The target is type II secretion system protein I from Serratia marcescens.

Target sequence: MRSLSAIEAKTVALWVADNQLTLLQLDPRPPTLAWHSGTTVMAGETWHWRYRGRETSDAGMRAIAIEVRRDPQDRNALVEMLTYRALP

Starting antibody Fv, with heavy chain (HC) and light chain (LC) each numbered sequentially: VH: QVQLQQSGGGLVQPGGSMKIFCAASGFTFKNHIMDWVRQSPEKGLEWVAEIKTASRGSETYYAESVKGRFTITRDDSKSRMSLQMNSLRAEDTGIYYCSGDGDGLQYWGQGTTVTVSS VL: DIQLTQTPLSLPVSLGDQASISCRSSQSLEQTYGNSYLHWYLQKPGQSPKLLIYKASNRFSGVPDRFSGSGSGTDFTLKISSVEAEDLGVYFCSQSKRRLTFGGGTKLEIK

Computed backbone of the complex, before any changes:
């Protein structure tokens, strides 16, 4: 498959990020503060993501940061997203 | 007017330690990734260390040649960053520049000379 | 690490000449279609480097029109359409697709 346009690639990367964040919100255990990496195939391409938990000023809340890249060695993520979840 | 004012530096013996500083004005420091780049006749321009913004967790990254010996830090409330250099070696000799990173290294300090010599 | 090779090492010119400097990367510098993470800097004698061109072809603020950048993938060129005395110094390319690396420099000098 030929390369996606910049807009198309960013849109698919957003879907990958949103899907991963949804799965993380459903997991009863919040992510640790370490980076966790994986891949997702979507729109005929392999997308590389990594996420981690981050502490917030509210002890009852944890932030979840996710980055999505086409090349896992790229310095710049194509998409970065931040969301929050309550701690048990 | 954007300025990156550097301070510190000088002569130090191998195995010694030194801290160099970068003070920013004229732009919103907390919104910029900051880098240290050094220059020597033998190696030219060489990236040393990088610190991300607070919104990105202030992650730090180091060139392999300095990892474990150098520590980059930033203080957004004072618009300052620093580089702590330990276990210095002769090959660390050079002019050290702080730089504000965006699309390319957009802002550069005046340079601080670090000389590691017996 | 991505290596950047600049040619020539030294470029003697007369004022008003066109100058052309090449930078070749060991790997493609495209991250997304149409973007190349290749940048050009000028270091004038006794000064720190200053950004001229970012992402292969975009002039940074305050950079005169006589400077233009081109290229994609692995091969990039900086052109100066009419060299002025203030253009003397060493030109560096750099890449930001991976950990930052720099070319070895090209010295522009008036003969």

All structures and binding effects described here were predicted by computation, and none was measured in an experiment.

The first trial made HC S55H in CDR-H2. The starting design could not be placed reliably on the target, so Ser55 had no contacts to assign. Predicted affinity was higher with the mutation, and this design became the baseline. The complex now had a credible pose, with a backbone hydrogen bond between HC His55 and target Arg54. The larger ring may have helped the loop settle against this strand.

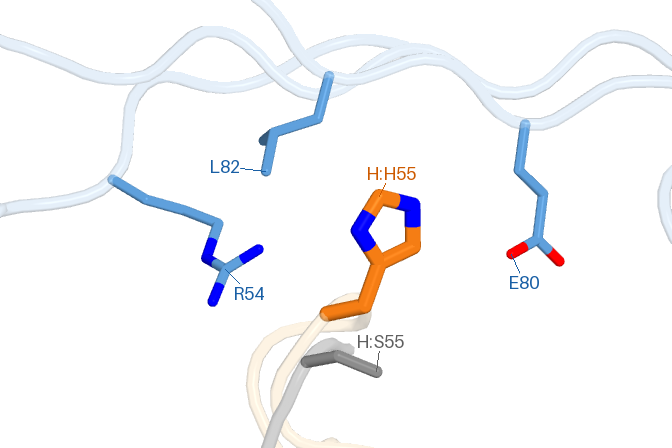
HC S55H near target Arg54, Glu80 and Leu82, with the old side chain in gray, the new one in orange and target residues in blue. The close-ups each come from a single predicted structure, whose polar contacts are dashed; the text goes by what most predictions agree on, which may be fewer bonds.

Trial 2 tested LC S96R in CDR-L3, where the serine made a backbone hydrogen bond with target Asn76. Predicted binding was much weaker, and the variant had no dependable pose. A long, positive side chain probably fitted poorly in a serine-sized space close to the target's own Arg75.

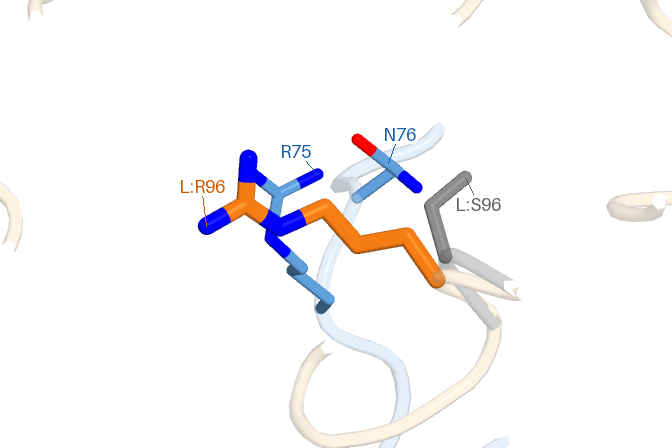
LC S96R laid onto the baseline pose, with target Arg75 and Asn76.

In trial 3, LC E30T replaced a CDR-L1 glutamate that only grazed target Ser3. Predicted affinity was lower, and the model no longer settled on a binding mode. So faint a contact does not explain the loss, and Glu30 stayed.

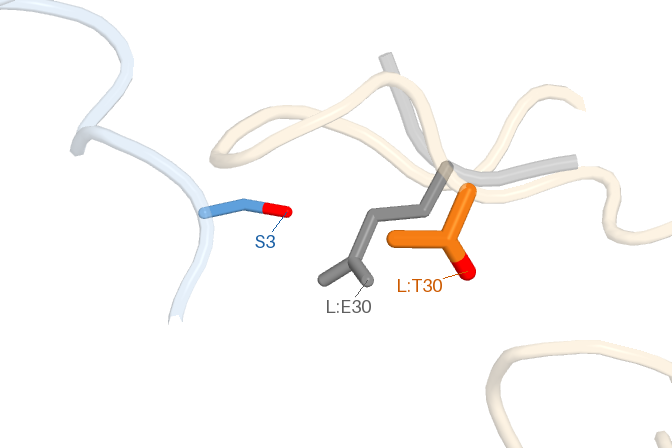
LC E30T superimposed on the baseline pose, beside target Ser3.

Trial 4 combined LC S96T + K97Y. Ser96 had its backbone hydrogen bond with target Asn76. Lys97 formed salt bridges with target Asp71 and Asp74, lay against Asp74, and shared a backbone-to-backbone hydrogen bond with Arg75. The pair weakened predicted binding and left the pose uncertain. Removing a positive charge from an acidic loop was a plausible cause, but the branched threonine could also have contributed.

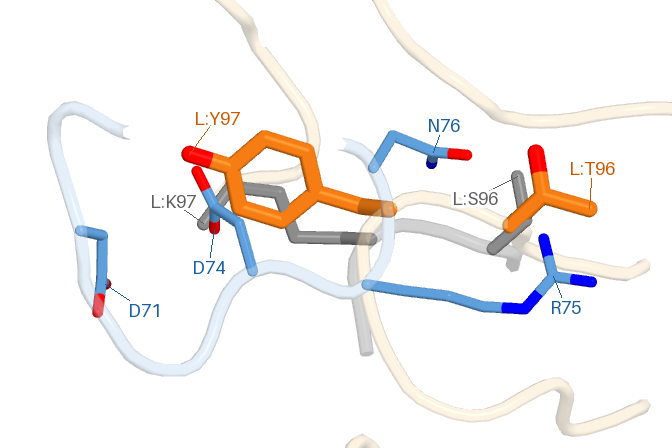
LC S96T + K97Y placed on the baseline pose, with target Asp71, Asp74, Arg75 and Asn76.

LC T32M, in trial 5, changed a CDR-L1 residue that rested on Ala6 in a target helix. Predicted affinity was essentially unchanged, so the baseline kept threonine. The methionine reached target Ala9, Arg70 and Leu78, while a backbone hydrogen bond between LC Tyr33 and target Leu4 disappeared. The new packing and the lost bond may have offset each other.

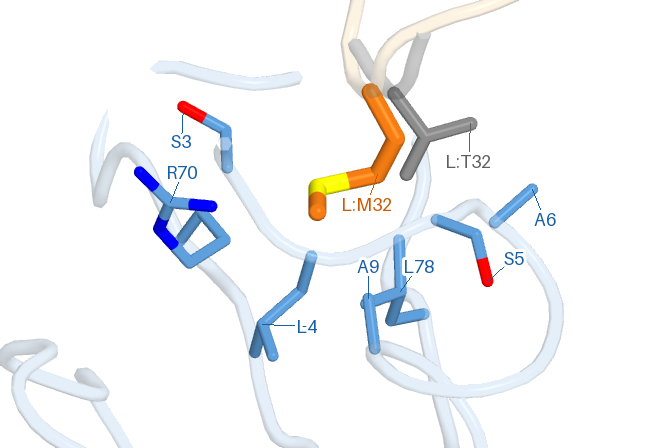
LC T32M with nearby target residues, including Leu4, Ala6, Ala9, Arg70 and Leu78.

Trial 6 introduced LC R98K in CDR-L3. The arginine formed salt bridges with target Asp71 and Asp74, and both hydrogen-bonded to and leaned on Gln73. Predicted binding was stronger, and the mutation joined the baseline. Lys98 retained only the Asp71 salt bridge and the packing on Gln73. HC His55 also lost its bond to target Arg54, and LC Gln31 lost its hydrogen bond to Asp74 and its packing on Leu78. These contacts do not account for the gain, although the charge facing the acidic loop was preserved.

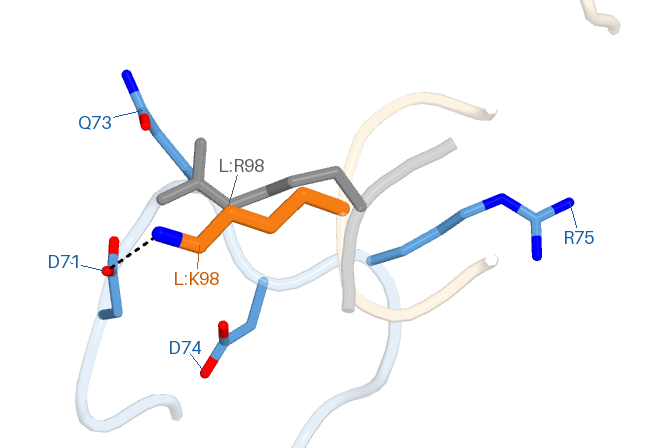
LC R98K beside target Asp71, Gln73, Asp74 and Arg75.

Trial 7 made the same exchange in CDR-H2, HC R56K. Arg56 had a backbone hydrogen bond with target Trp35 and a salt bridge with Glu67, but also sat near the like charges of Arg50 and Arg69. Predicted affinity stayed about level, and the mutation was not adopted. Lys56 paired with target Glu67 and Glu80 and avoided the arginines, yet gave up the Trp35 bond. Better charge pairing seemed to be balanced by that loss.

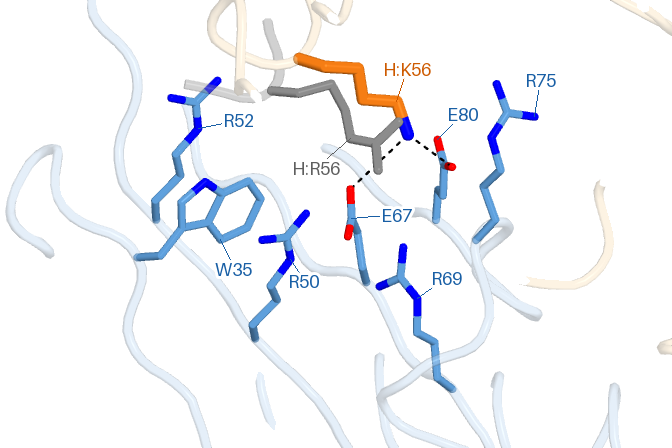
HC R56K among target residues including Trp35, Arg50, Glu67, Arg69 and Glu80.

Trial 8 changed both chains with HC A54L + LC K97M. HC Ala54 was in marginal contact with target Arg52, while LC Lys97 held a salt bridge with Asp74 and a backbone hydrogen bond with Arg75. Predicted affinity was far lower, and no reliable pose emerged. Methionine resembles lysine in length but cannot pair with aspartate, and leucine might have crowded CDR-H2. Neither was tested alone, so the cause remained open.

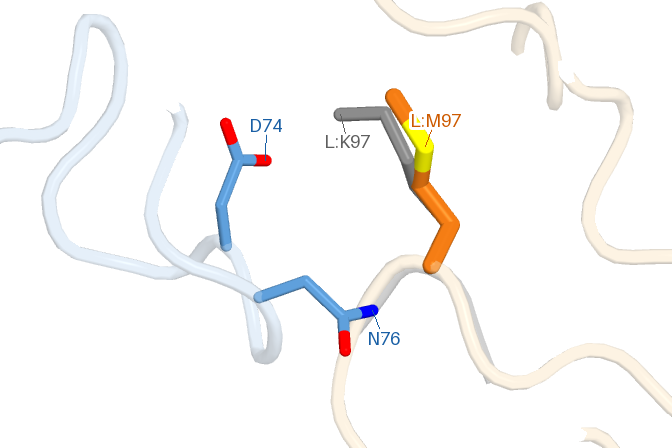
LC K97M overlaid on the baseline pose, near target Asp74 and Asn76.

Trial 9 returned to CDR-L1 with LC Q31L. The glutamine lay against target Asn76 and hydrogen-bonded to its backbone. This mutation raised predicted affinity and was carried forward. Leu31 packed against both Asn76 and Leu78, suggesting that nonpolar contact was worth more here than the hydrogen bond. Across the interface, HC Arg56 gained a salt bridge with target Glu80 and was no longer close to Arg50, which may also have helped.

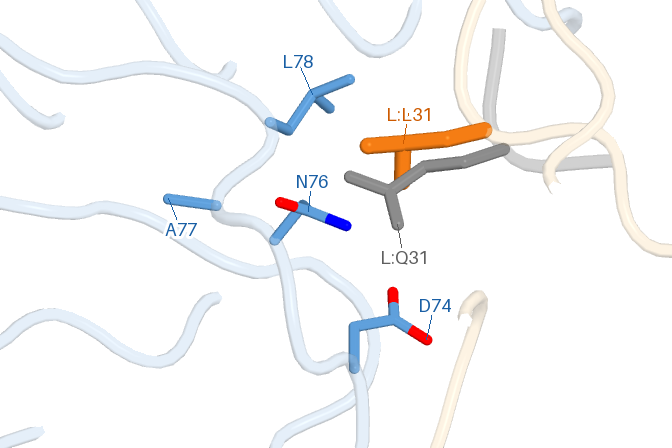
LC Q31L next to target Asp74, Asn76, Ala77 and Leu78.

In trial 10, LC K98E reversed the charge of the lysine that paired with target Asp71 and touched Gln73. Predicted binding became far weaker, with no trustworthy pose. Glutamate would face Asp71 and Asp74, so repulsion was the likely reason. That reading also fitted the acceptance of both arginine and lysine here.

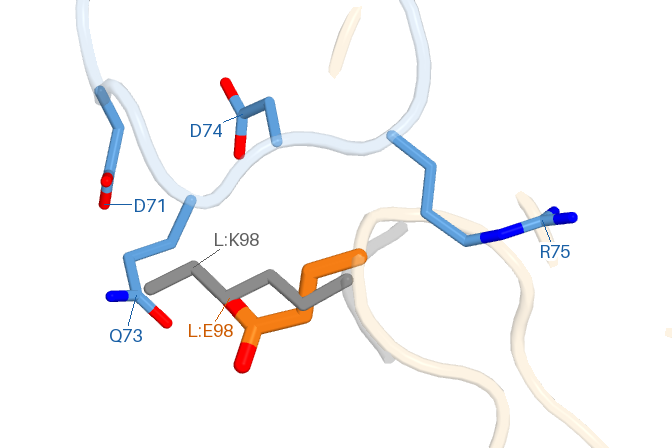
LC K98E laid onto the baseline pose, with target Asp71, Gln73, Asp74 and Arg75.

Trial 11 tried LC L31I, swapping the leucine that sat on target Asn76 and Leu78 for its isomer. Predicted affinity was much lower. Ile31 packed on Asp74 and Asn76 but missed Leu78. LC Tyr33 gained packing on target Ala6, and HC Arg56 lost its backbone bond with Trp35. Isoleucine branches closer to the backbone than leucine or glutamine, so shape probably mattered more than nonpolar character alone.

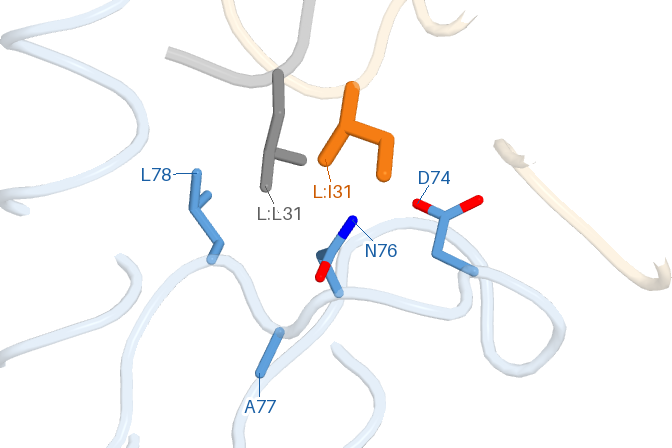
LC L31I with target Asp74, Asn76, Ala77 and Leu78.

Trial 12 paired LC L31E + Y33D. In the baseline, Leu31 packed on target Asn76 and Leu78, and Tyr33 just brushed Ala6. The result was much weaker predicted binding and an unresolved pose. Carboxylates presumably suited neither the nonpolar Leu78 and Ala6 nor the nearby Asp74, although the two mutations could not be judged separately.

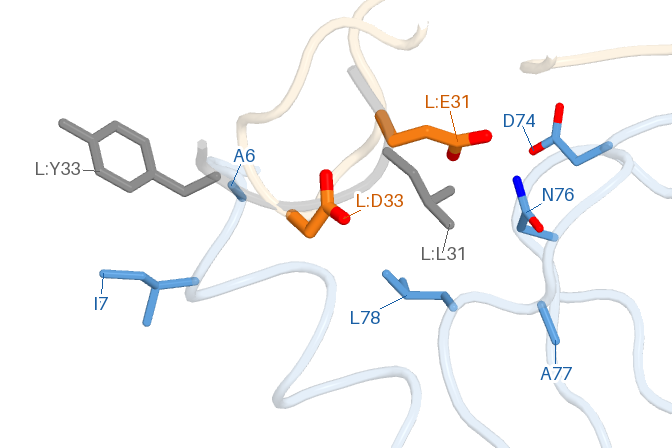
LC L31E + Y33D superimposed on the baseline pose, near target Ala6, Asp74, Asn76 and Leu78.

Trial 13 moved to CDR-H3 with HC D101M, replacing an aspartate that formed a salt bridge with target Arg75. Predicted affinity hardly moved, and the baseline was retained. Met101 made only glancing contact with Arg75, while HC Arg56 lost its Glu80 salt bridge and came near Arg50 again. The Asp101 salt bridge thus appeared dispensable, perhaps because other binder residues also engaged Arg75.

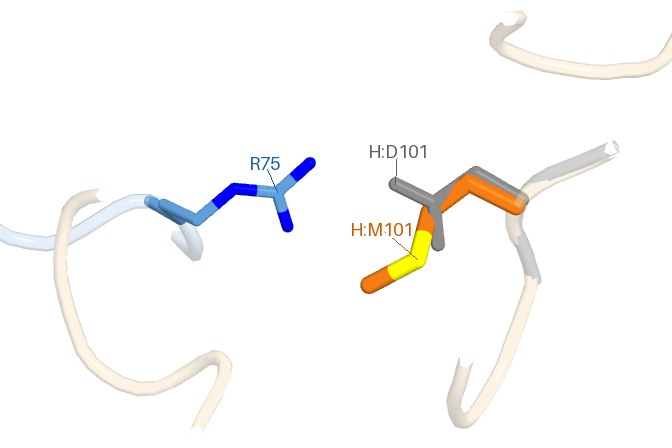
HC D101M beside target Arg75.

Trial 14 combined HC R56K + LC Y33P. HC Arg56 had a backbone hydrogen bond with target Trp35 and a salt bridge with Glu80, and LC Tyr33 was only lightly in touch with Ala6. Predicted binding was much stronger, and both mutations entered the baseline. Lys56 kept the Trp35 bond, packed on that residue, and paired with both Glu67 and Glu80. Pro33 packed on Ala6 and may have stiffened CDR-L1. R56K alone had been neutral on an earlier baseline, which hinted at a role for proline or for the combination, but Y33P was never tested by itself.

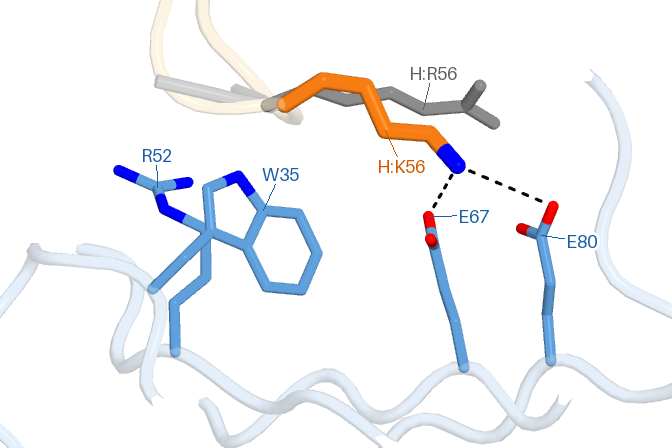
HC R56K with target Trp35, Arg52, Glu67 and Glu80.

Trial 15 tested LC T32S, at a threonine that by then only skimmed target Leu78. Predicted affinity was about the same, and the mutation was not kept. Serine made similarly slight contact, so the missing methyl group apparently contributed little.

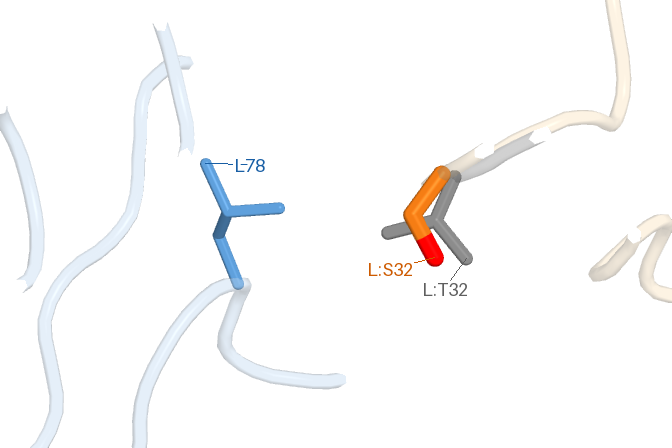
LC T32S near target Leu78.

The best design came from trial 14 and carried HC S55H + R56K and LC Q31L + Y33P + R98K. Its predicted binding was far stronger than that of the starting design, and its interface was modelled with confidence.

Final sequences: VH: QVQLQQSGGGLVQPGGSMKIFCAASGFTFKNHIMDWVRQSPEKGLEWVAEIKTAHKGSETYYAESVKGRFTITRDDSKSRMSLQMNSLRAEDTGIYYCSGDGDGLQYWGQGTTVTVSS VL: DIQLTQTPLSLPVSLGDQASISCRSSQSLELTPGNSYLHWYLQKPGQSPKLLIYKASNRFSGVPDRFSGSGSGTDFTLKISSVEAEDLGVYFCSQSKKRLTFGGGTKLEIK

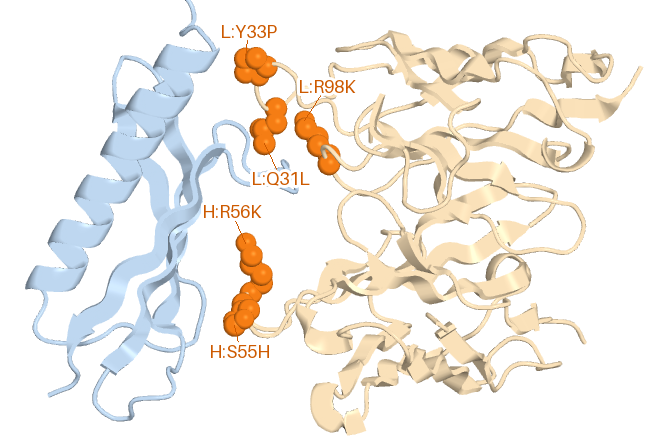
The final complex, with the target in pale blue, the binder in pale orange and side chains that differ from the start as orange spheres.

For this target, the predictions favored positive charge in CDR-L3, with LC Lys97 facing target Asp74 and LC Lys98 facing Asp71. The neighboring target Arg75 was held by salt bridges from HC Glu50 and Asp101 and by packing from LC Ser96 and Leu100, despite the like charge of HC Lys52 nearby. In CDR-H2, the favored arrangement had HC His55 against target Arg54, HC Lys56 between Trp35, Glu67 and Glu80, and HC Glu59 paired with Arg50. CDR-L1 did best with well-fitted nonpolar side chains: LC Leu31 on target Asn76 and Leu78 and, alongside HC Lys56, LC Pro33 on Ala6.

LC position 32 and HC position 101 tolerated the replacements tried. The predictions argued against arginine at LC 96, glutamate at LC 98, isoleucine at LC 31 and threonine at LC 30. With less certainty, because these changes came only in pairs, they also disfavored removing the charge at LC 97, enlarging HC Ala54, and placing acidic residues at LC 31 and 33.